# A nanobody against an S23 ribosomal protein

We started with a nanobody of 113 residues, modelled against a largely helical site on an S23 ribosomal protein from Oscillospiraceae. Every structure here was computed, and every effect on binding is a prediction rather than a measurement.

The target: MPIMYETIRDFRSLIVYQRAKELANDICKLSDKFPPSERYESTSQIRRAATSVAANIAEGNSQIYPSKELTFISTAIGSLGEVRYWLEFAYDQDFVPQSEYERLDALCLEITKMLYGYMRRVKQVIDGVGQHKGTIKYP

The starting nanobody: QVQLVESGGGLVQPGRSLRLSCAASGYTIRDEPAAWYRQAPGKQRELVASIIWTGSTLYADSVKGRFTISRDNGKNTVYLQMNSLKPEDTAVYYCNVGDGLYWGQGTQVTVSS

Numbering runs sequentially along each chain, without an antibody scheme. The nanobody surrounded the target's I15 with P33 and A35 of CDR1, S50 of CDR2 and D99 of CDR3. D99 also lay against the target's L14 and hydrogen-bonded to the backbone of I15 and V16. From the framework, Y37 bonded to the target's S13 backbone, and L47 rested on its Q18.

CDR2 covered more of the helices: I52 and T54 met the target's E110, W53 its K113 and M114, and S56 and L58 its R19. In CDR3, L101 leaned on the target's R121. Each trial mutated the incumbent, meaning the best nanobody so far.

## Trial 1: T54S + L58Q

With T54S + L58Q in CDR2, predicted affinity rose. T54 had hydrogen-bonded to the target's E110; serine kept that bond and added one through its backbone. Q58 lay against the target's R19, as leucine had. Nearby, the binder's I52 gained contact with R19, and S56 made a backbone bond to it.

Losing a methyl group may have let the loop settle closer, and glutamine plausibly suited these charged surroundings, but we could not divide the credit. The pair became the incumbent.

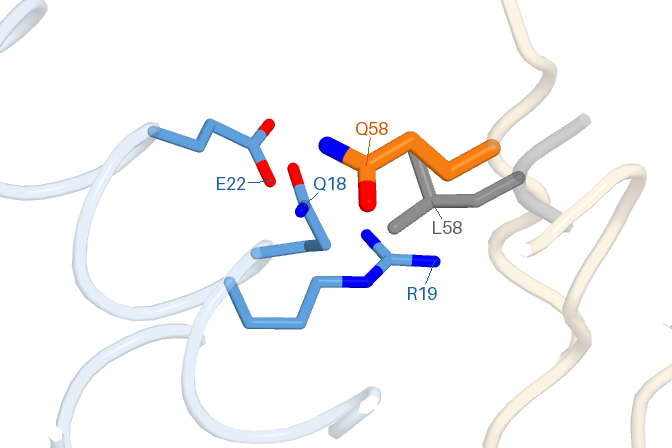
L58Q beside the target's Q18, R19 and E22, with the old side chain in gray, the new one in orange and target residues in blue. In every panel, a dashed line is a polar contact in that particular model; the discussion ignores those that don't recur across predictions.

## Trial 2: A34L + G100V

The calculation favored A34L + G100V. In CDR1, position 34 only grazed the target's I15, before and after. In CDR3, glycine had made no lasting contact, whereas V100 sat against the target's Y118 and R121. An aromatic ring and an arginine's aliphatic stem are reasonable partners for valine.

There was a cost: R121 lost its bonds to the backbone of the binder's G98 and D99, and its packing with L101. The new hydrophobic contact may have outweighed that, though L34 could also have helped. Both mutations were carried forward.

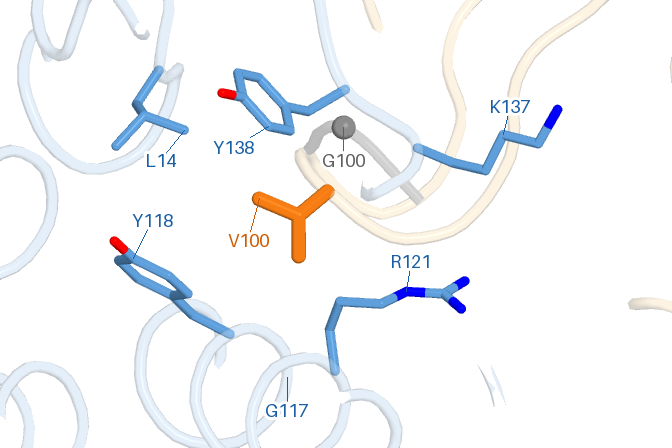
G100V with the target's Y118 and R121 and their neighbors.

## Trial 3: P33S + L101I

P33S + L101I ranked far lower. P33 had rested against the target's I15 and M114, while L101 by now only brushed G117 and R121. The variant could not be placed reliably, so there were no new contacts to read. Serine gives up both proline's rigidity and its nonpolar ring, which makes it a plausible culprit, but the pair did not isolate it.

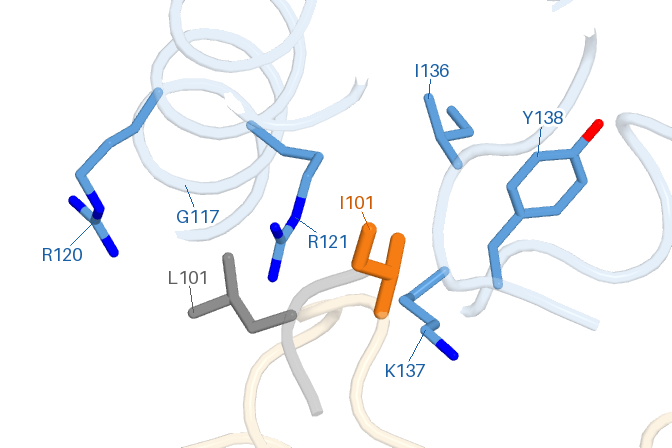
L101I near the target's G117, R120 and R121, with the variant laid onto the earlier design's pose.

## Trial 4: S50A + D99A

Predicted affinity fell steeply with S50A + D99A. Both original residues had touched the target's I15, and D99 had also bonded to the backbone of I15 and V16. Backbone amides at the start of a helix are natural partners for a carboxylate, and alanine's side chain cannot accept their hydrogen bonds. That loss may explain why no dependable complex emerged, although the hydroxyl of S50 went too.

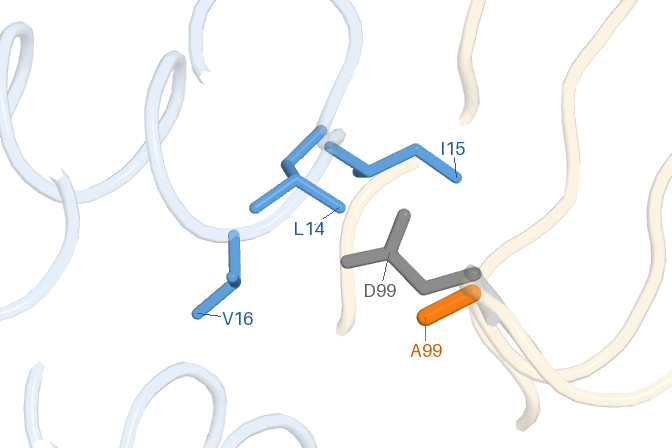
D99A by the target's L14, I15 and V16, with the variant superposed on the earlier design's pose.

## Trial 5: N96D

N96D, at the base of CDR3, was strongly disfavored by the calculation. N96 had made only glancing contact with the target's I15, yet with aspartate the binding arrangement became uncertain. The contacts did not explain so large an effect. Since the two side chains are nearly the same shape, a charge beside hydrophobic I15, or the loss of the amide's hydrogen-bond donor, may have been responsible.

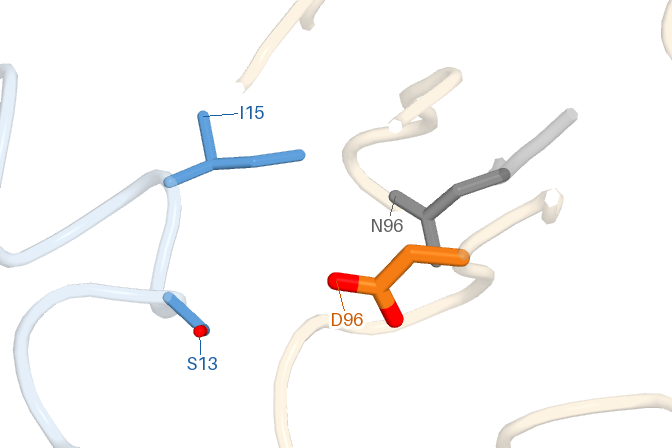
N96D alongside the target's S13 and I15.

## Trial 6: D31L + V100T

D31L + V100T ranked well below the incumbent. D31 had skimmed the target's K113, and leucine found no stable partner. V100 had been seated on the target's Y118 and R121; T100 only brushed S13 and L14 instead. R121 regained its contacts with the binder's G98 and L101, and I52 reached the target's M114, but these did not compensate.

Threonine is valine's shape with a hydroxyl replacing a methyl, so the result suggested a preference for a nonpolar side chain here. Removing a negative charge near K113 may also have hurt.

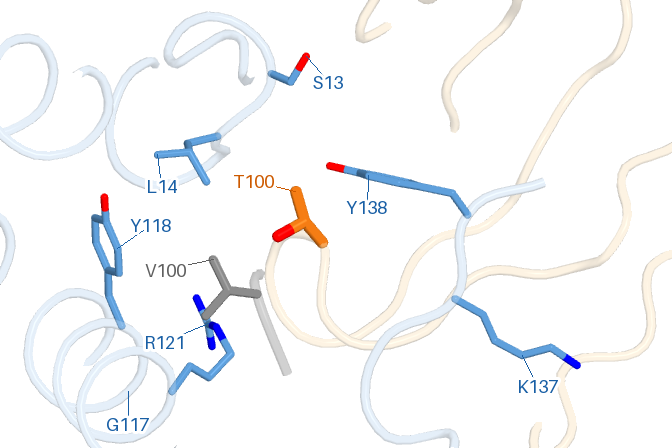
V100T among the target's S13, L14, Y118 and R121.

## Trial 7: D99Y + L101Y

For D99Y + L101Y, predicted affinity dropped sharply. D99 had gripped the target's backbone at I15 and V16, and L101 had sat at the edge of the interface. No trustworthy placement was found with the two tyrosines. A bulky ring probably could not reproduce aspartate's short-range bonds, though either mutation might have disrupted CDR3.

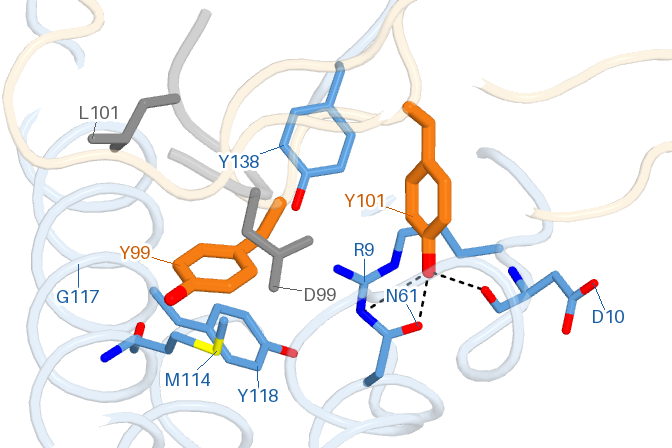
D99Y + L101Y with target residues including R9, D10, M114 and Y118.

## Trial 8: N96W + V100W

The calculation strongly disfavored N96W + V100W. N96 had been just within reach of the target's I15, and V100 had fitted against Y118 and R121. With the largest side chain at both positions, the model no longer settled on a credible complex. Crowding was a likely reason, but we could not say at which position.

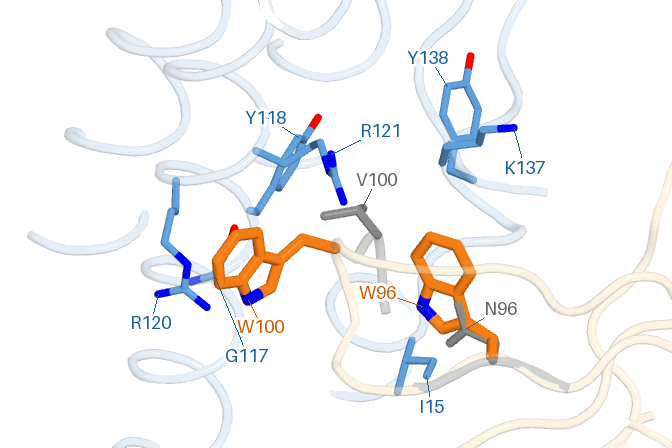
N96W + V100W near the target's I15, Y118 and R121, with the variant laid onto the earlier design's pose.

## Trial 9: S50Q + I52E

S50Q + I52E ranked much lower. S50 had adjoined the target's I15, and I52 had lain against both R19 and E110. The variant's position on the target was unresolved. Glutamine may have been too long for the space beside I15, while glutamate, although it could attract R19, would bring like charge up to E110.

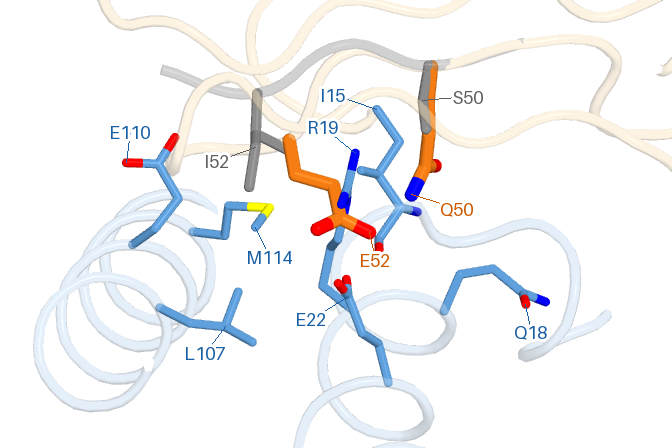
S50Q + I52E near the target's I15, R19 and E110, with the variant superposed on the earlier design's pose.

## Trial 10: I52L + L101T

Predicted affinity fell with I52L + L101T. Leucine at 52 preserved the contacts with the target's R19 and E110 and added M114. Threonine at 101 lost the faint contact with the target's G117 and R121. So touching an extra residue did not guarantee a better design. Isoleucine's branching may have fitted better, or L101 may have mattered more than its contacts implied.

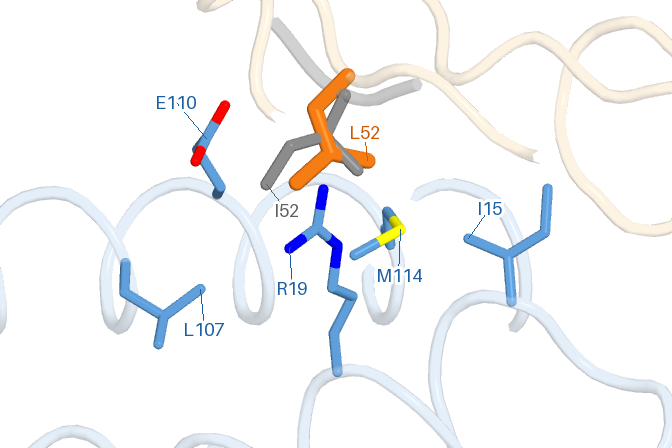
I52L amid the target's I15, R19, E110 and M114.

## Trial 11: W53H

W53H ranked higher. In the incumbent, W53 had pressed against the target's E110 and bonded to it through the backbone, whereas histidine made only light contact. The contacts therefore did not account for the gain. Perhaps a smaller, more polar ring was easier to accommodate near the target's charged E110 and K113. H53 joined the incumbent.

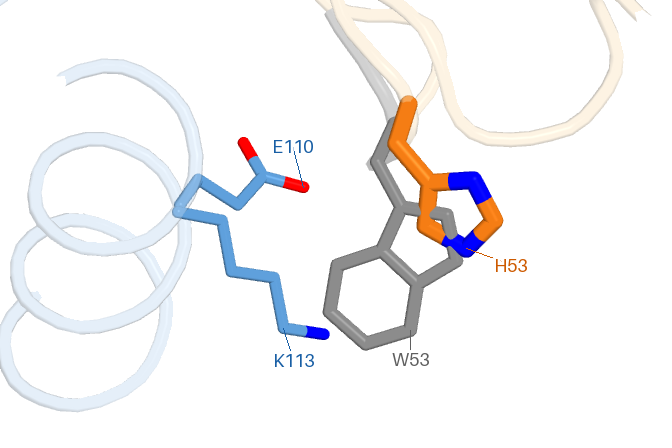
W53H next to the target's E110 and K113.

## Trial 12: S56Q

With S56Q, predicted affinity fell a long way. S56 had hydrogen-bonded to the target's R19 through both side chain and backbone. Glutamine lost those bonds and merely brushed R19 and E22. Across the interface, the binder's V100 also lost a contact it had by then made with the target's P139.

This single mutation suggested that being polar was not enough: serine's short reach probably held CDR2 at the right distance from R19.

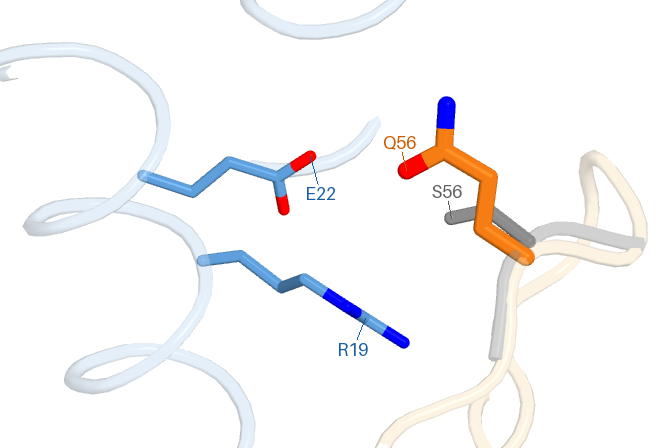
S56Q beside the target's R19 and E22.

## Trial 13: A35L + L101Y

A35L + L101Y was heavily disfavored by the calculation. A35 had sat directly against the target's I15, with L101 loosely beside G117 and R121. The variant yielded no convincing docked structure. Leucine may have filled space that I15 needed, but L101Y had also appeared in the much lower-ranked trial 7, so it remained a suspect.

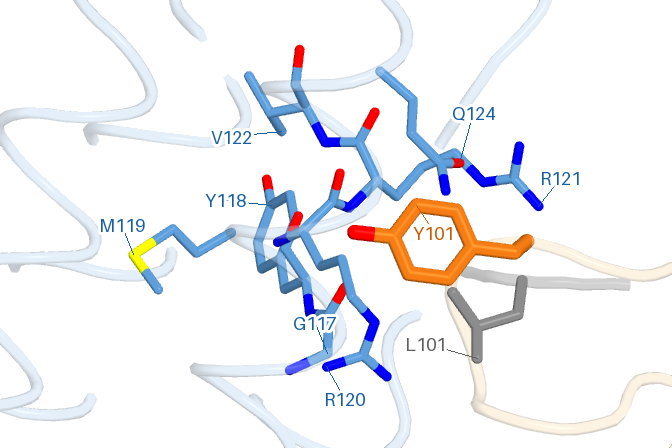
L101Y near the target's G117, Y118 and R121, with the variant laid onto the earlier design's pose.

## Trial 14: P33L + L34N

P33L + L34N ranked far below the incumbent. P33 had bridged the target's I15 and M114, and L34 had scarcely reached I15. The new complex was too uncertain to interpret. Proline had now been replaced by a polar and a nonpolar residue, which hinted that its particular shape mattered, although each replacement came with another mutation.

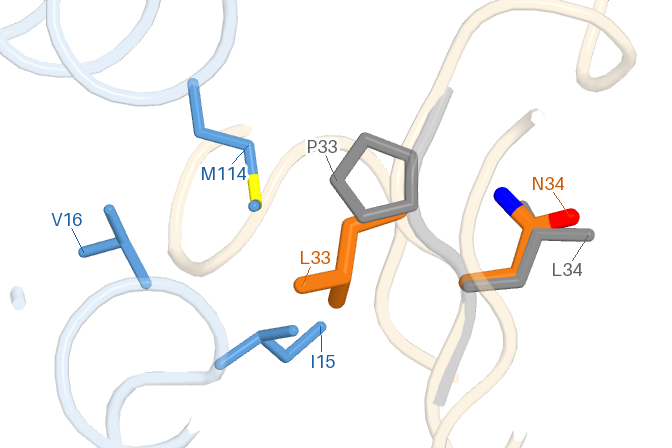
P33L + L34N by the target's I15, V16 and M114, with the variant superposed on the earlier design's pose.

## Trial 15: L34S

L34S lowered predicted affinity. Leucine and serine alike had only marginal contact with the target's I15, so the interface offered no explanation. This position usually points into a nanobody's core, where leucine could support CDR1 and its neighbors P33 and A35. That inference also fitted the gain that included A34L and the loss that included L34N.

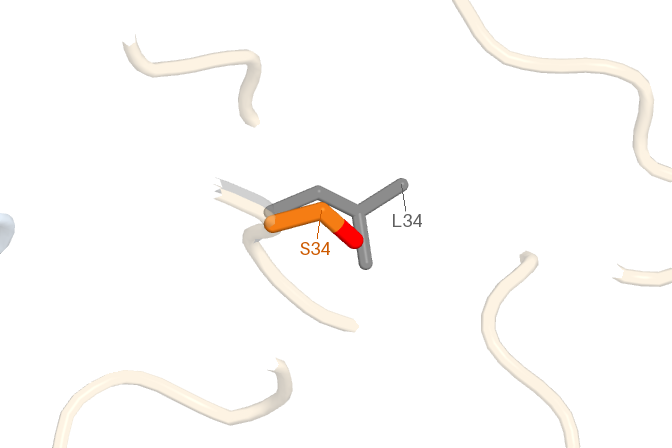
L34S, with no target residue close enough to be drawn.

## Trial 16: D99E + V100S

The calculation strongly disfavored D99E + V100S. D99 had bonded to the target's I15 and V16 backbone, and V100 had nestled against Y118, R121 and P139. No reliable binding mode remained. Glutamate kept the charge but may have overshot the backbone amides, while serine gave up valine's nonpolar surface. Either could have been enough.

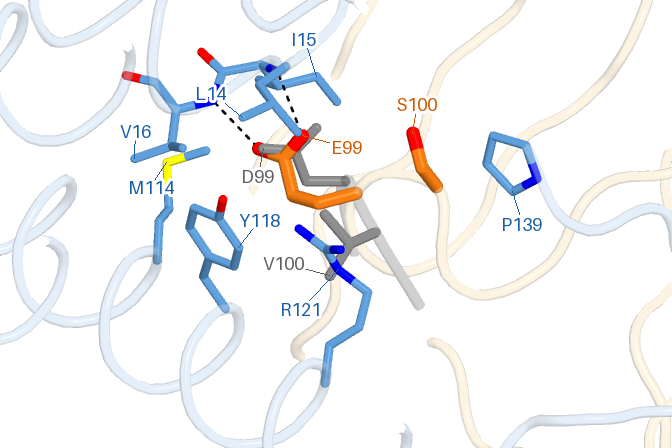
D99E + V100S with the target's L14, I15, V16, Y118, R121 and P139.

## What this target wants

The best design was the incumbent from trial 11, carrying A34L + W53H + T54S + L58Q + G100V. It ranked far higher than the start, and its interface was predicted with confidence.

Its sequence: QVQLVESGGGLVQPGRSLRLSCAASGYTIRDEPLAWYRQAPGKQRELVASIIHSGSTQYADSVKGRFTISRDNGKNTVYLQMNSLKPEDTAVYYCNVGDVLYWGQGTQVTVSS

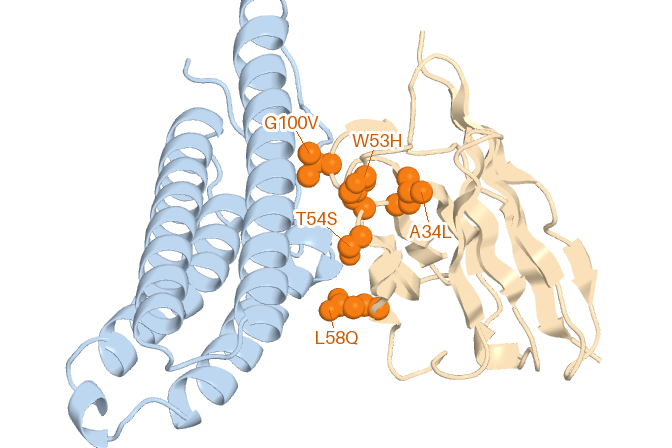
The whole final complex, with the target in pale blue, the binder in pale orange and side chains that differ from the start as orange spheres.

The predictions favored compact binder residues around the target's I15: P33, A35 and S50, with D99 bonding to the backbone of I15 and V16 and Y37 to that of S13. Most of that evidence came from paired mutations, and Y37 was never varied.

Along the target's R19, E22 and E110, they favored uncharged hydrogen-bonding residues: serines at 54 and 56, and Q58, which bonded to E22 in the final model. I52 supplied nonpolar contact there, and histidine was preferred to tryptophan at 53. Against the target's Y118, R121 and P139, the preference was for a modest hydrophobe, V100. Leucine was favored over serine at 34, despite hardly meeting the target.

The predictions argued against aspartate at 96 and glutamine at 56, each tested alone. Less directly, they argued against replacing P33, D99 or L101, adding bulk around the target's I15, charging position 52, or making position 100 polar or very large.